# Editing a minibinder against ribosomal protein uL13

The starting design is a 93-residue minibinder that lays its β-strands against large ribosomal subunit protein uL13 from the Patescibacteria group. All structures and outcomes here are computed; none are measured.

Target: MANSMKNVTIDATGRTLGRIASEAAYILMGKNEPDYQPNIAGKTIVTITNASKIKVTEKKLTQKMYERYSGYPGGLKFLSLKEVVARKGFSEALRLAVYGMLPANKLRPLRMKRLKISE

Starting design: DNKLKVIYEKNDDKPGYEDFYVFYKPQMVAFEYGDKNGKFRPEIRENELIIYDKDDNIALRIFVEDDKLYLDYKGKRYLIEVDEEGNPYLYRQ

Modelled complex:
């Protein structure tokens, strides 16, 4: 990796999922570089560390969250971040968030390949 | 940037349900929707997600208006807000 690779590390400790994902996507797109070109996938490797230490609320923030549970059979249930992590794990939750922040074009798979996540 | 993005996938542990991840900068809102028969149809547009039931009636709609995220569900409208920790709140309008 002689001359093309830039490495940026984002420490997820105590930070929120959305802000980490937004920062990672910004860097993966190359928007942090003065020579940014939207049609180029970029060359920066983004490593998110301490993914298991993101800020996760214990739930029950307000009773309004409980009005969203419609029960069985059928219906709509909004998920807390804790529930998303329980279903997907920390790394996949972060990967989904970054994926959703990137433009839906042919460059997205290339940019996602430069995303590394460690717990 | 001011567009709604949606990813959804089947829930292997809950047949007939899908998990939805809705992104509106910098918010990510997650929900599951379905029933045991799995007969519903999502439609994603630039600034809205519509889920139709088996009879092609609108079961729910999530959309952006005035830089805010809203839910129309069962005849009611809710403002969706996400706190700094990523948890959703619904405020009936």
């Amino acid at each position: 990796m002689a001359n093309s690779m830039k490495n940026v590390t984002i420490d997820a400790t105590g930070r929120t999922l959305g802000r980490i994902a937004s920062e990672a996507a910004y860097i993966l797109m190359g928007k942090n570089e003065p020579d940014y070109q939207p049609n180029i996938a970029g060359k920066t490797i983004v490593t998110i560390t301490n993914a298991s230490k993101i800020k996760v609320t214990e739930k029950k923030l307000t009773q309004k969250m409980y009005e969203r549970y419609s029960g069985y059979p059928g219906g709509l249930k909004f998920l807390s971040l804790k529930e998303v992590v329980a279903r997907k794990g920390f790394s996949e939750a972060l990967r989904l968030a970054v994926y959703g922040m990137l433009p839906a074009n042919k460059l997205r798979p290339l940019r996602m390949k430069r995303l590394k996540i460690s717990e | 940037d001011n567009k709604l993005k949606v990813i959804y996938e089947k829930n292997d542990d809950k047949p007939g349900y899908e998990d939805f991840y809705v992104f509106y900068k910098p918010q990510m809102v997650a929900f599951e929707y379905g029933d045991k028969n799995g007969k519903f149809r999502p439609e994603i547009r630039e600034n809205e997600l519509i889920i139709y039931d088996k009879d092609d009636n609108i079961a729910l709609r999530i959309f952006v208006e005035d830089d805010k995220l809203y839910l129309d569900y069962k005849g009611k409208r809710y403002l969706i807000e996400v706190d700094e920790e990523g948890n959703p709140y619904l405020y009936r309008q």

The binder's third strand pairs with the target's backbone at Gly75, Lys77 and Leu79. Hydrophobic side chains cover target Leu76 and Phe78, while the first two strands rest against the helix carrying target Leu96 and Tyr99.

Each candidate edits the best design so far, and only predicted improvements carry forward.

## Tyr21Arg

Binder Tyr21, on strand 2, rests against target Val84 and Leu96. What would you expect arginine to do to binding?

Prediction: Probably weaken it. Arg21 keeps Leu96 but loses Val84, suggesting that a flexible, charged chain covers this hydrophobic patch less well than a ring.

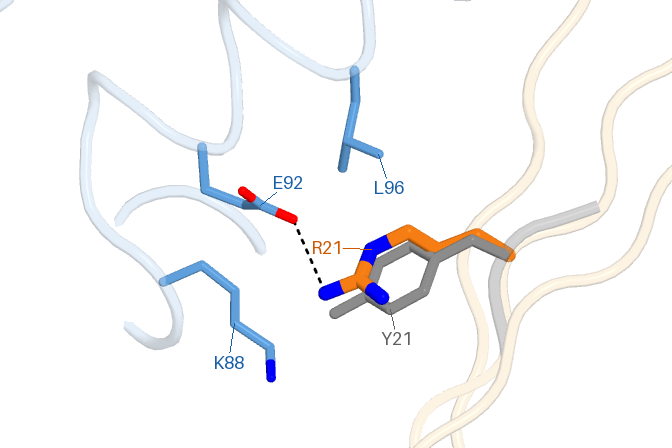
Tyr21Arg near target Lys88, Glu92 and Leu96, with the old side chain overlaid in gray, the new in orange and target residues in blue. These views use one predicted model apiece and draw its polar contacts as dashes; the text follows the consensus of the predictions, so the two can differ.

## Ile62Leu

Binder Ile62, on strand 6, grazes target Phe78. Is leucine expected to help, hurt or be neutral?

Prediction: Neutral, so isoleucine stays. Leu62 makes no lasting target contact, and there was probably little to lose.

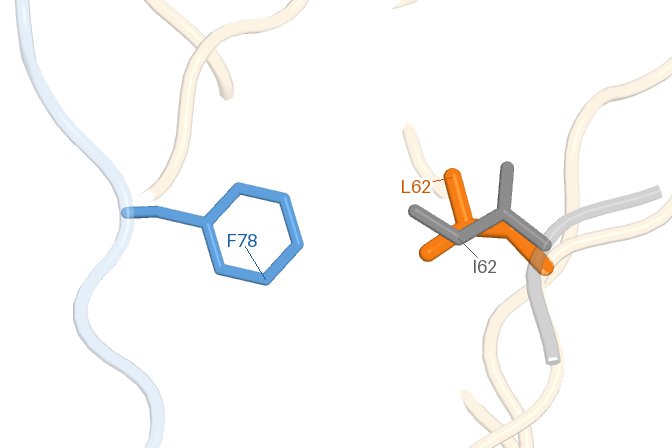
Ile62Leu with target Phe78.

## Asn87Asp

Binder Asn87, on strand 9, hydrogen-bonds to the backbone of target Leu81. Is aspartate predicted to make a better binder?

Prediction: No, about the same, so asparagine stays. Asp87 keeps the bond and adds contact with target Ser80. Either side chain can plausibly accept that hydrogen bond.

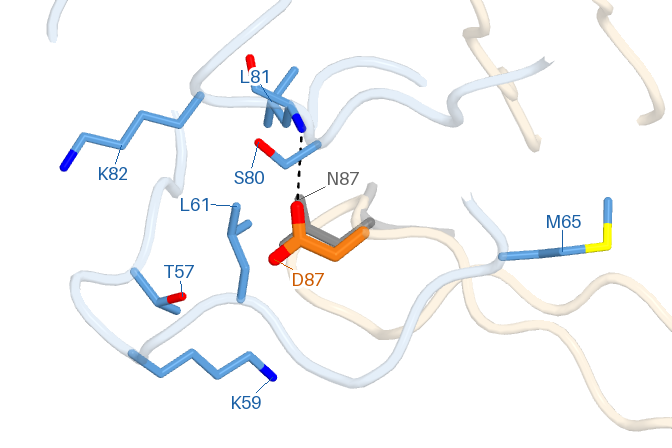
Asn87Asp near target Ser80 and Leu81.

## Lys5Phe

Binder Lys5, on strand 1, only brushes target Gly100, Met101 and Leu102. How would you expect phenylalanine to affect binding, if at all?

Prediction: Probably strengthen it, and the edit carries forward. Phe5 settles against target Tyr99, likely a favorable meeting of aromatic rings. Binder Lys25, Met28 and Glu84 also gain contacts.

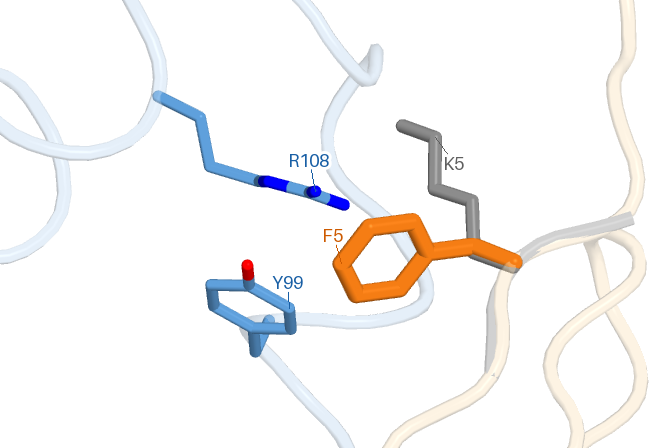
Lys5Phe with target Tyr99 and Arg108.

## Ile7Leu/Leu60Tyr

Binder Ile7, on strand 1, touches target Tyr99, and binder Leu60, on strand 6, touches target Leu76. How should the pair rate in the model: helpful, harmful or neutral?

Prediction: Harmful. Both contacts persist and Tyr60 reaches target Tyr69, but binder Leu71 and Tyr73 lose target Leu76. The larger ring may crowd its neighbors, though neither edit is tested alone.

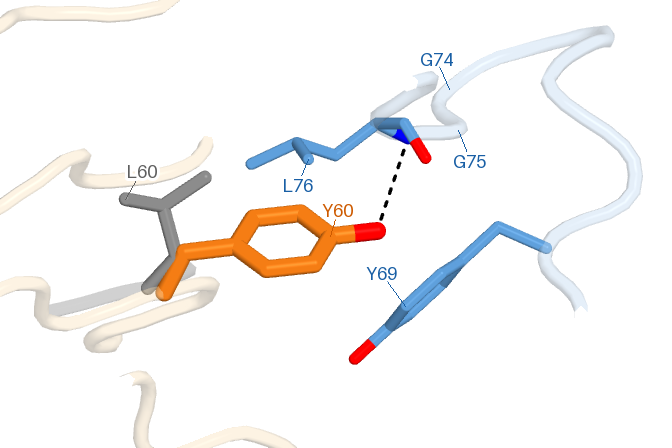
Leu60Tyr near target Tyr69 and Leu76.

## Tyr33Asn

Binder Tyr33, on the pairing strand, lies over target Gly75 and Leu76. Does asparagine improve predicted binding?

Prediction: No, it worsens it. Small, polar Asn33 hardly reaches either residue, and the lost packing may be part of the cost.

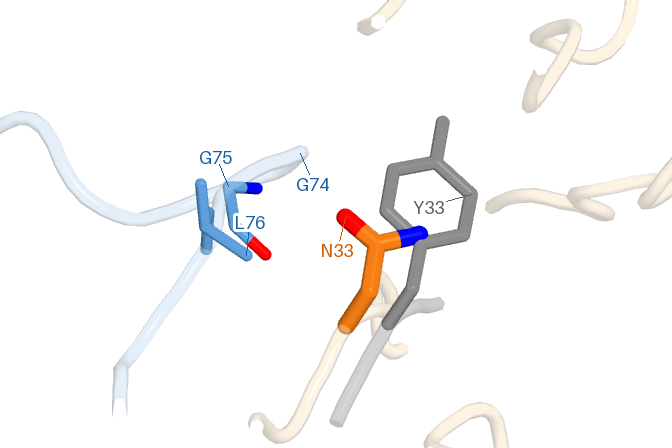
Tyr33Asn with target Gly74, Gly75 and Leu76.

## Tyr33Phe

This edit removes only the hydroxyl from the binder ring covering target Gly75 and Leu76. What effect would you expect on binding?

Prediction: Probably weaker binding. Phe33 keeps both contacts, although binder Glu84 and Glu85 lose some with target Gly18 and Thr16. A ring alone seems insufficient, but the contacts don't reveal why the hydroxyl would matter.

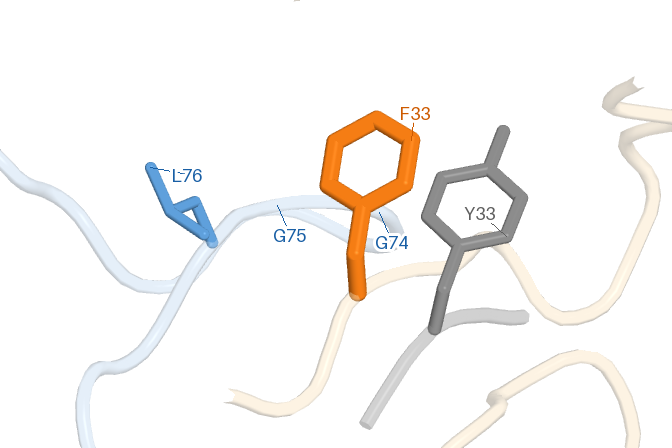
Tyr33Phe with target Gly74, Gly75 and Leu76.

## Tyr17Gln

Binder Tyr17, on strand 2, skims target Gly75. Would you forecast glutamine as helpful, harmful or neutral?

Prediction: Harmful. Gln17 gains contact with target Tyr72, so the contacts leave this result unexplained.

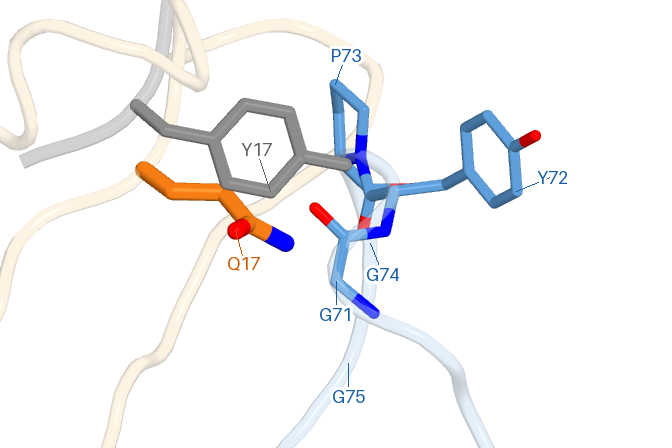
Tyr17Gln beside the target stretch from Gly71 to Gly75.

## Glu84Arg

Binder Glu84, in a loop, makes backbone hydrogen bonds with target Thr16 and Gly18 and a salt bridge with target Arg19. Is arginine predicted to bind better?

Prediction: No, worse. Arg84 retains only a faint touch on Thr16. Placing a positive charge near Arg19 probably pushes the loop away.

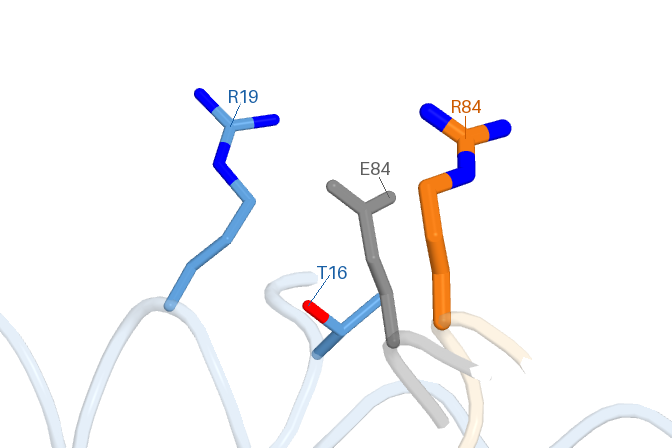
Glu84Arg with target Thr16 and Arg19.

## Glu85Pro

Next along that loop, binder Glu85 touches target Thr16 and Thr57 and forms a salt bridge with target Lys55. What do you expect proline to do to binding?

Prediction: Probably weaken it. Pro85 trades those contacts for target Leu17, and binder Glu84 loses its bond to target Gly18. Losing the charge and constraining the backbone may both contribute.

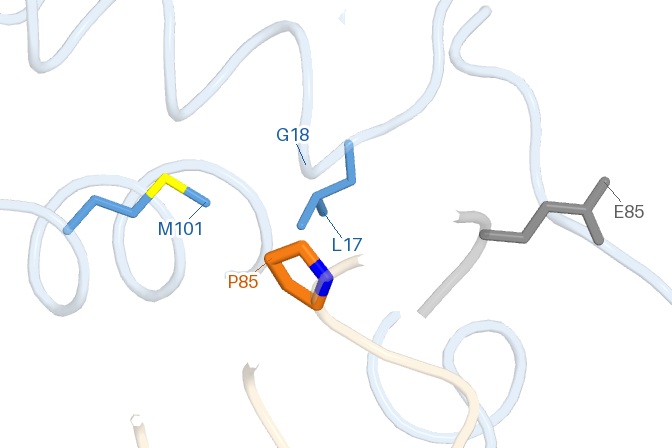
Glu85Pro near target Leu17, Gly18 and Met101.

## Phe5Leu

Binder Phe5 leans on target Tyr99. Should leucine be expected to help, hurt or change nothing?

Prediction: It hurts. Leu5 contacts target Gly100 instead of Tyr99, suggesting that hydrophobicity without the ring's reach and shape is not enough.

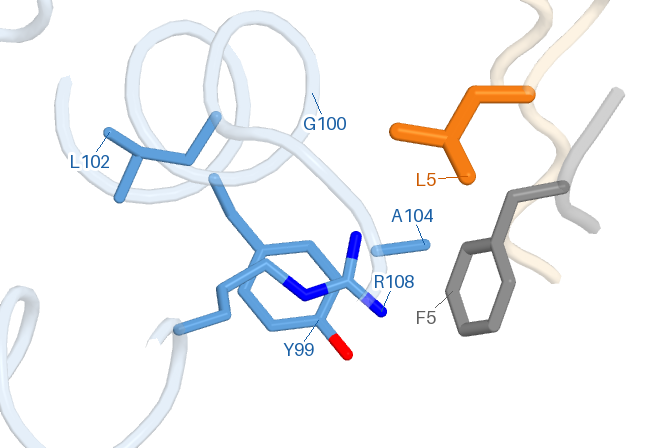
Phe5Leu near target Tyr99, Gly100 and Arg108.

## Asp19Glu/Lys25Arg

Binder Asp19, on strand 2, forms a salt bridge with target Arg87, while binder Lys25, in a loop, touches target Met101. Do these edits make a better binder in the model?

Prediction: Yes, and both carry forward. Glu19 keeps the bridge, Arg25 contacts Met101 and target Pro103, and binder Phe5 gains target Arg108. Longer side chains with unchanged charges may fit better, but the credit cannot be divided.

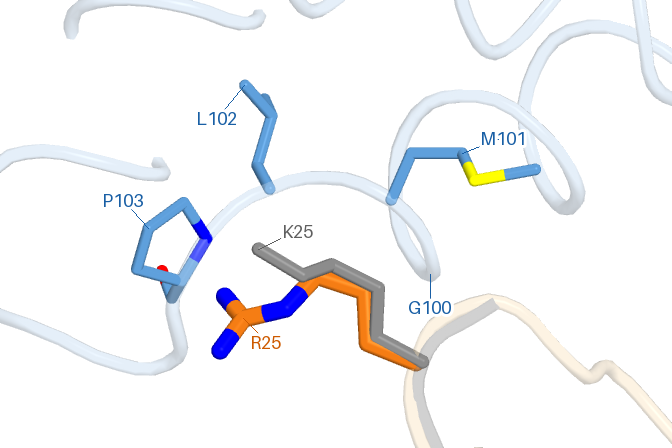
Lys25Arg near target Met101 and Pro103.

## Phe5Val/Leu90Ile

Binder Phe5 now touches target Tyr99, Ala104 and Arg108. Binder Leu90, on strand 9, touches target Tyr69 and Phe78. How would you expect this pair to change binding?

Prediction: Probably weaken it. Val5 only grazes target Gly100 and Arg108, while Ile90 keeps Phe78 but loses Tyr69. Both β-branched replacements seem to fall short, and either could be responsible.

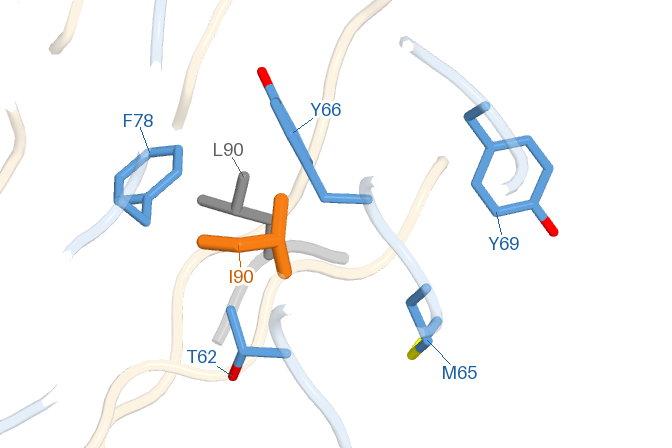
Leu90Ile near target Tyr69 and Phe78.

## Tyr78Arg

Binder Tyr78, on strand 8, sits against target Tyr69. What is your forecast for arginine: help, harm or neither?

Prediction: Harm. Arg78 makes only glancing contact with target Tyr66 and Tyr69, so losing the ring-to-ring packing is the likely cause.

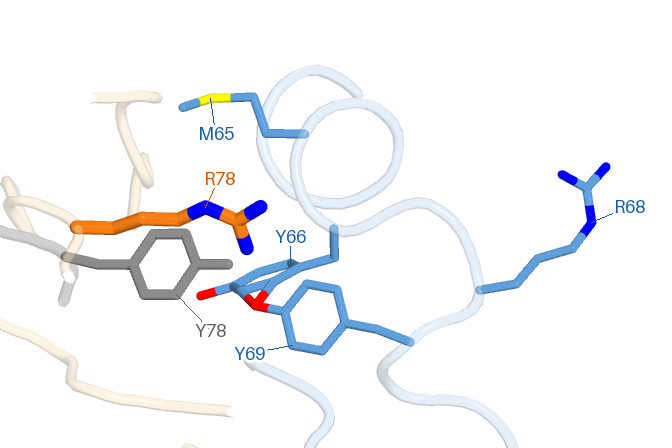
Tyr78Arg near target Tyr66, Arg68 and Tyr69.

## Phe5Asn

Here a small polar side chain replaces the binder ring touching target Tyr99, Ala104 and Arg108. Is the result predicted to be a better binder?

Prediction: No, a worse one. Asn5 hydrogen-bonds to the backbone of target Gly100 and Leu102, but these bonds apparently cannot replace the aromatic packing.

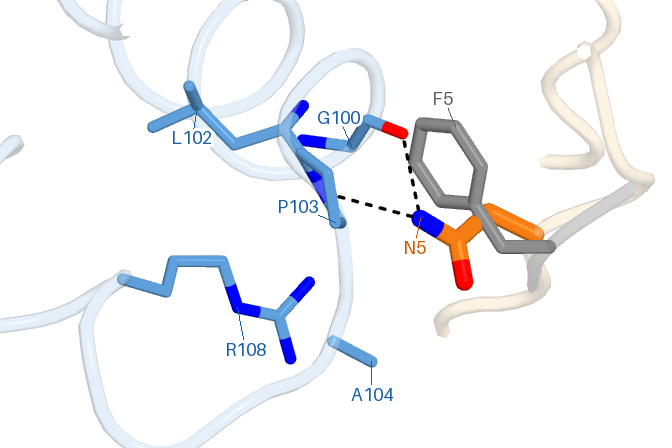
Phe5Asn near target Gly100, Leu102, Ala104 and Arg108.

## Tyr73Lys/Glu85Thr

Binder Tyr73, on strand 7, contacts target Tyr69 and Leu76. Binder Glu85 bridges to target Lys55 and hydrogen-bonds to target Thr57. What would you expect these edits to do to binding?

Prediction: Probably weaken it. Lys73 keeps Leu76 and gains a salt bridge with target Glu67 but loses Tyr69, while Thr85 loses the bridge and hydrogen bonds. That echoes the lost bridge with proline, though either edit could contribute.

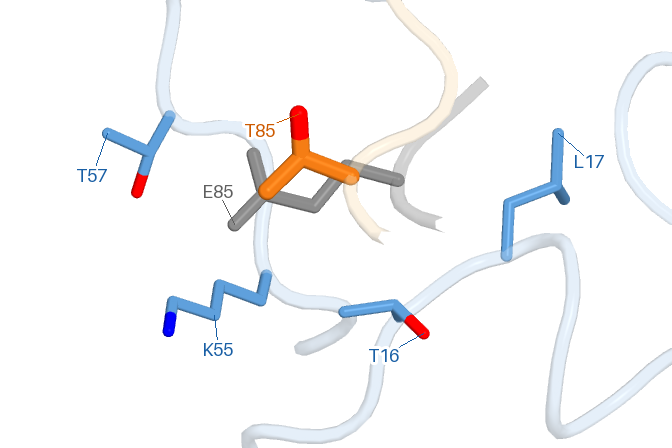
Glu85Thr near target Thr16, Lys55 and Thr57.

## Glu19Leu/Tyr33Phe

Binder Glu19 pairs with target Arg87, and binder Tyr33 covers target Gly75 and Leu76. Is this combination expected to help, hurt or be neutral?

Prediction: It hurts. Phe33 keeps its contacts, Leu19 touches Arg87 without a salt bridge, and binder Tyr21 loses target Val84. Tyr33Phe was already unfavorable alone, so the bridge's own worth remains uncertain.

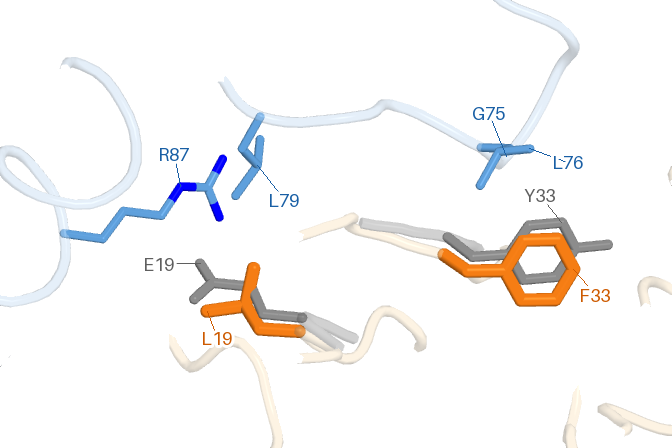
Glu19Leu/Tyr33Phe with target Gly75, Leu76, Leu79 and Arg87.

## What this target wants

The best design overall carries Lys5Phe/Asp19Glu/Lys25Arg. It is predicted to bind far better than the start, with a confidently modelled interface.

Final design: DNKLFVIYEKNDDKPGYEEFYVFYRPQMVAFEYGDKNGKFRPEIRENELIIYDKDDNIALRIFVEDDKLYLDYKGKRYLIEVDEEGNPYLYRQ

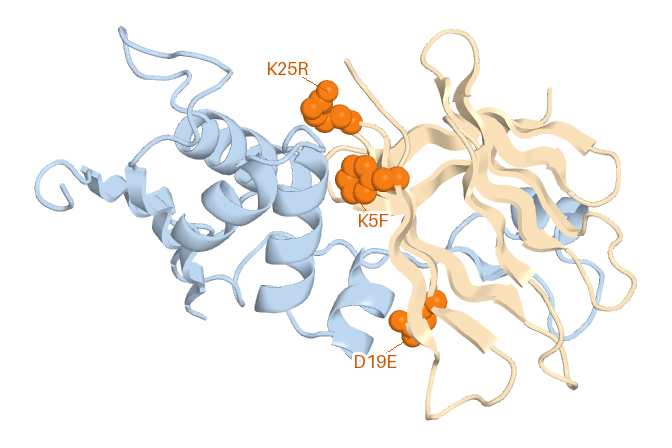
The final complex, with the target pale blue, the binder pale orange and side chains changed from the start as orange spheres.

The modelled interface rests on binder Ala30, Glu32 and Gly34 pairing with the target's backbone, while binder Phe31, Leu60, Leu71, Ile80 and Leu90 surround target Leu76 and Phe78.

Around that core, the predictions favor aromatic side chains: binder Phe5 against target Tyr99, binder Tyr21 over target Val84 and Leu96, and binder Tyr78 against target Tyr69. They also prefer tyrosine at binder positions 17 and 33, for less obvious reasons.

Among charged residues, they favor binder Glu84 and Glu85, near target Arg19 and Lys55, and the combination of binder Glu19 facing target Arg87 with binder Arg25 on target Met101 and Pro103. Binder positions 62 and 87 tolerate the conservative swaps tried.

The predictions argue against trading those rings for smaller or charged side chains, reversing the charge at binder position 84, or putting proline at 85. Even edits that create new hydrogen bonds or salt bridges fare worse here when existing packing is lost along the way.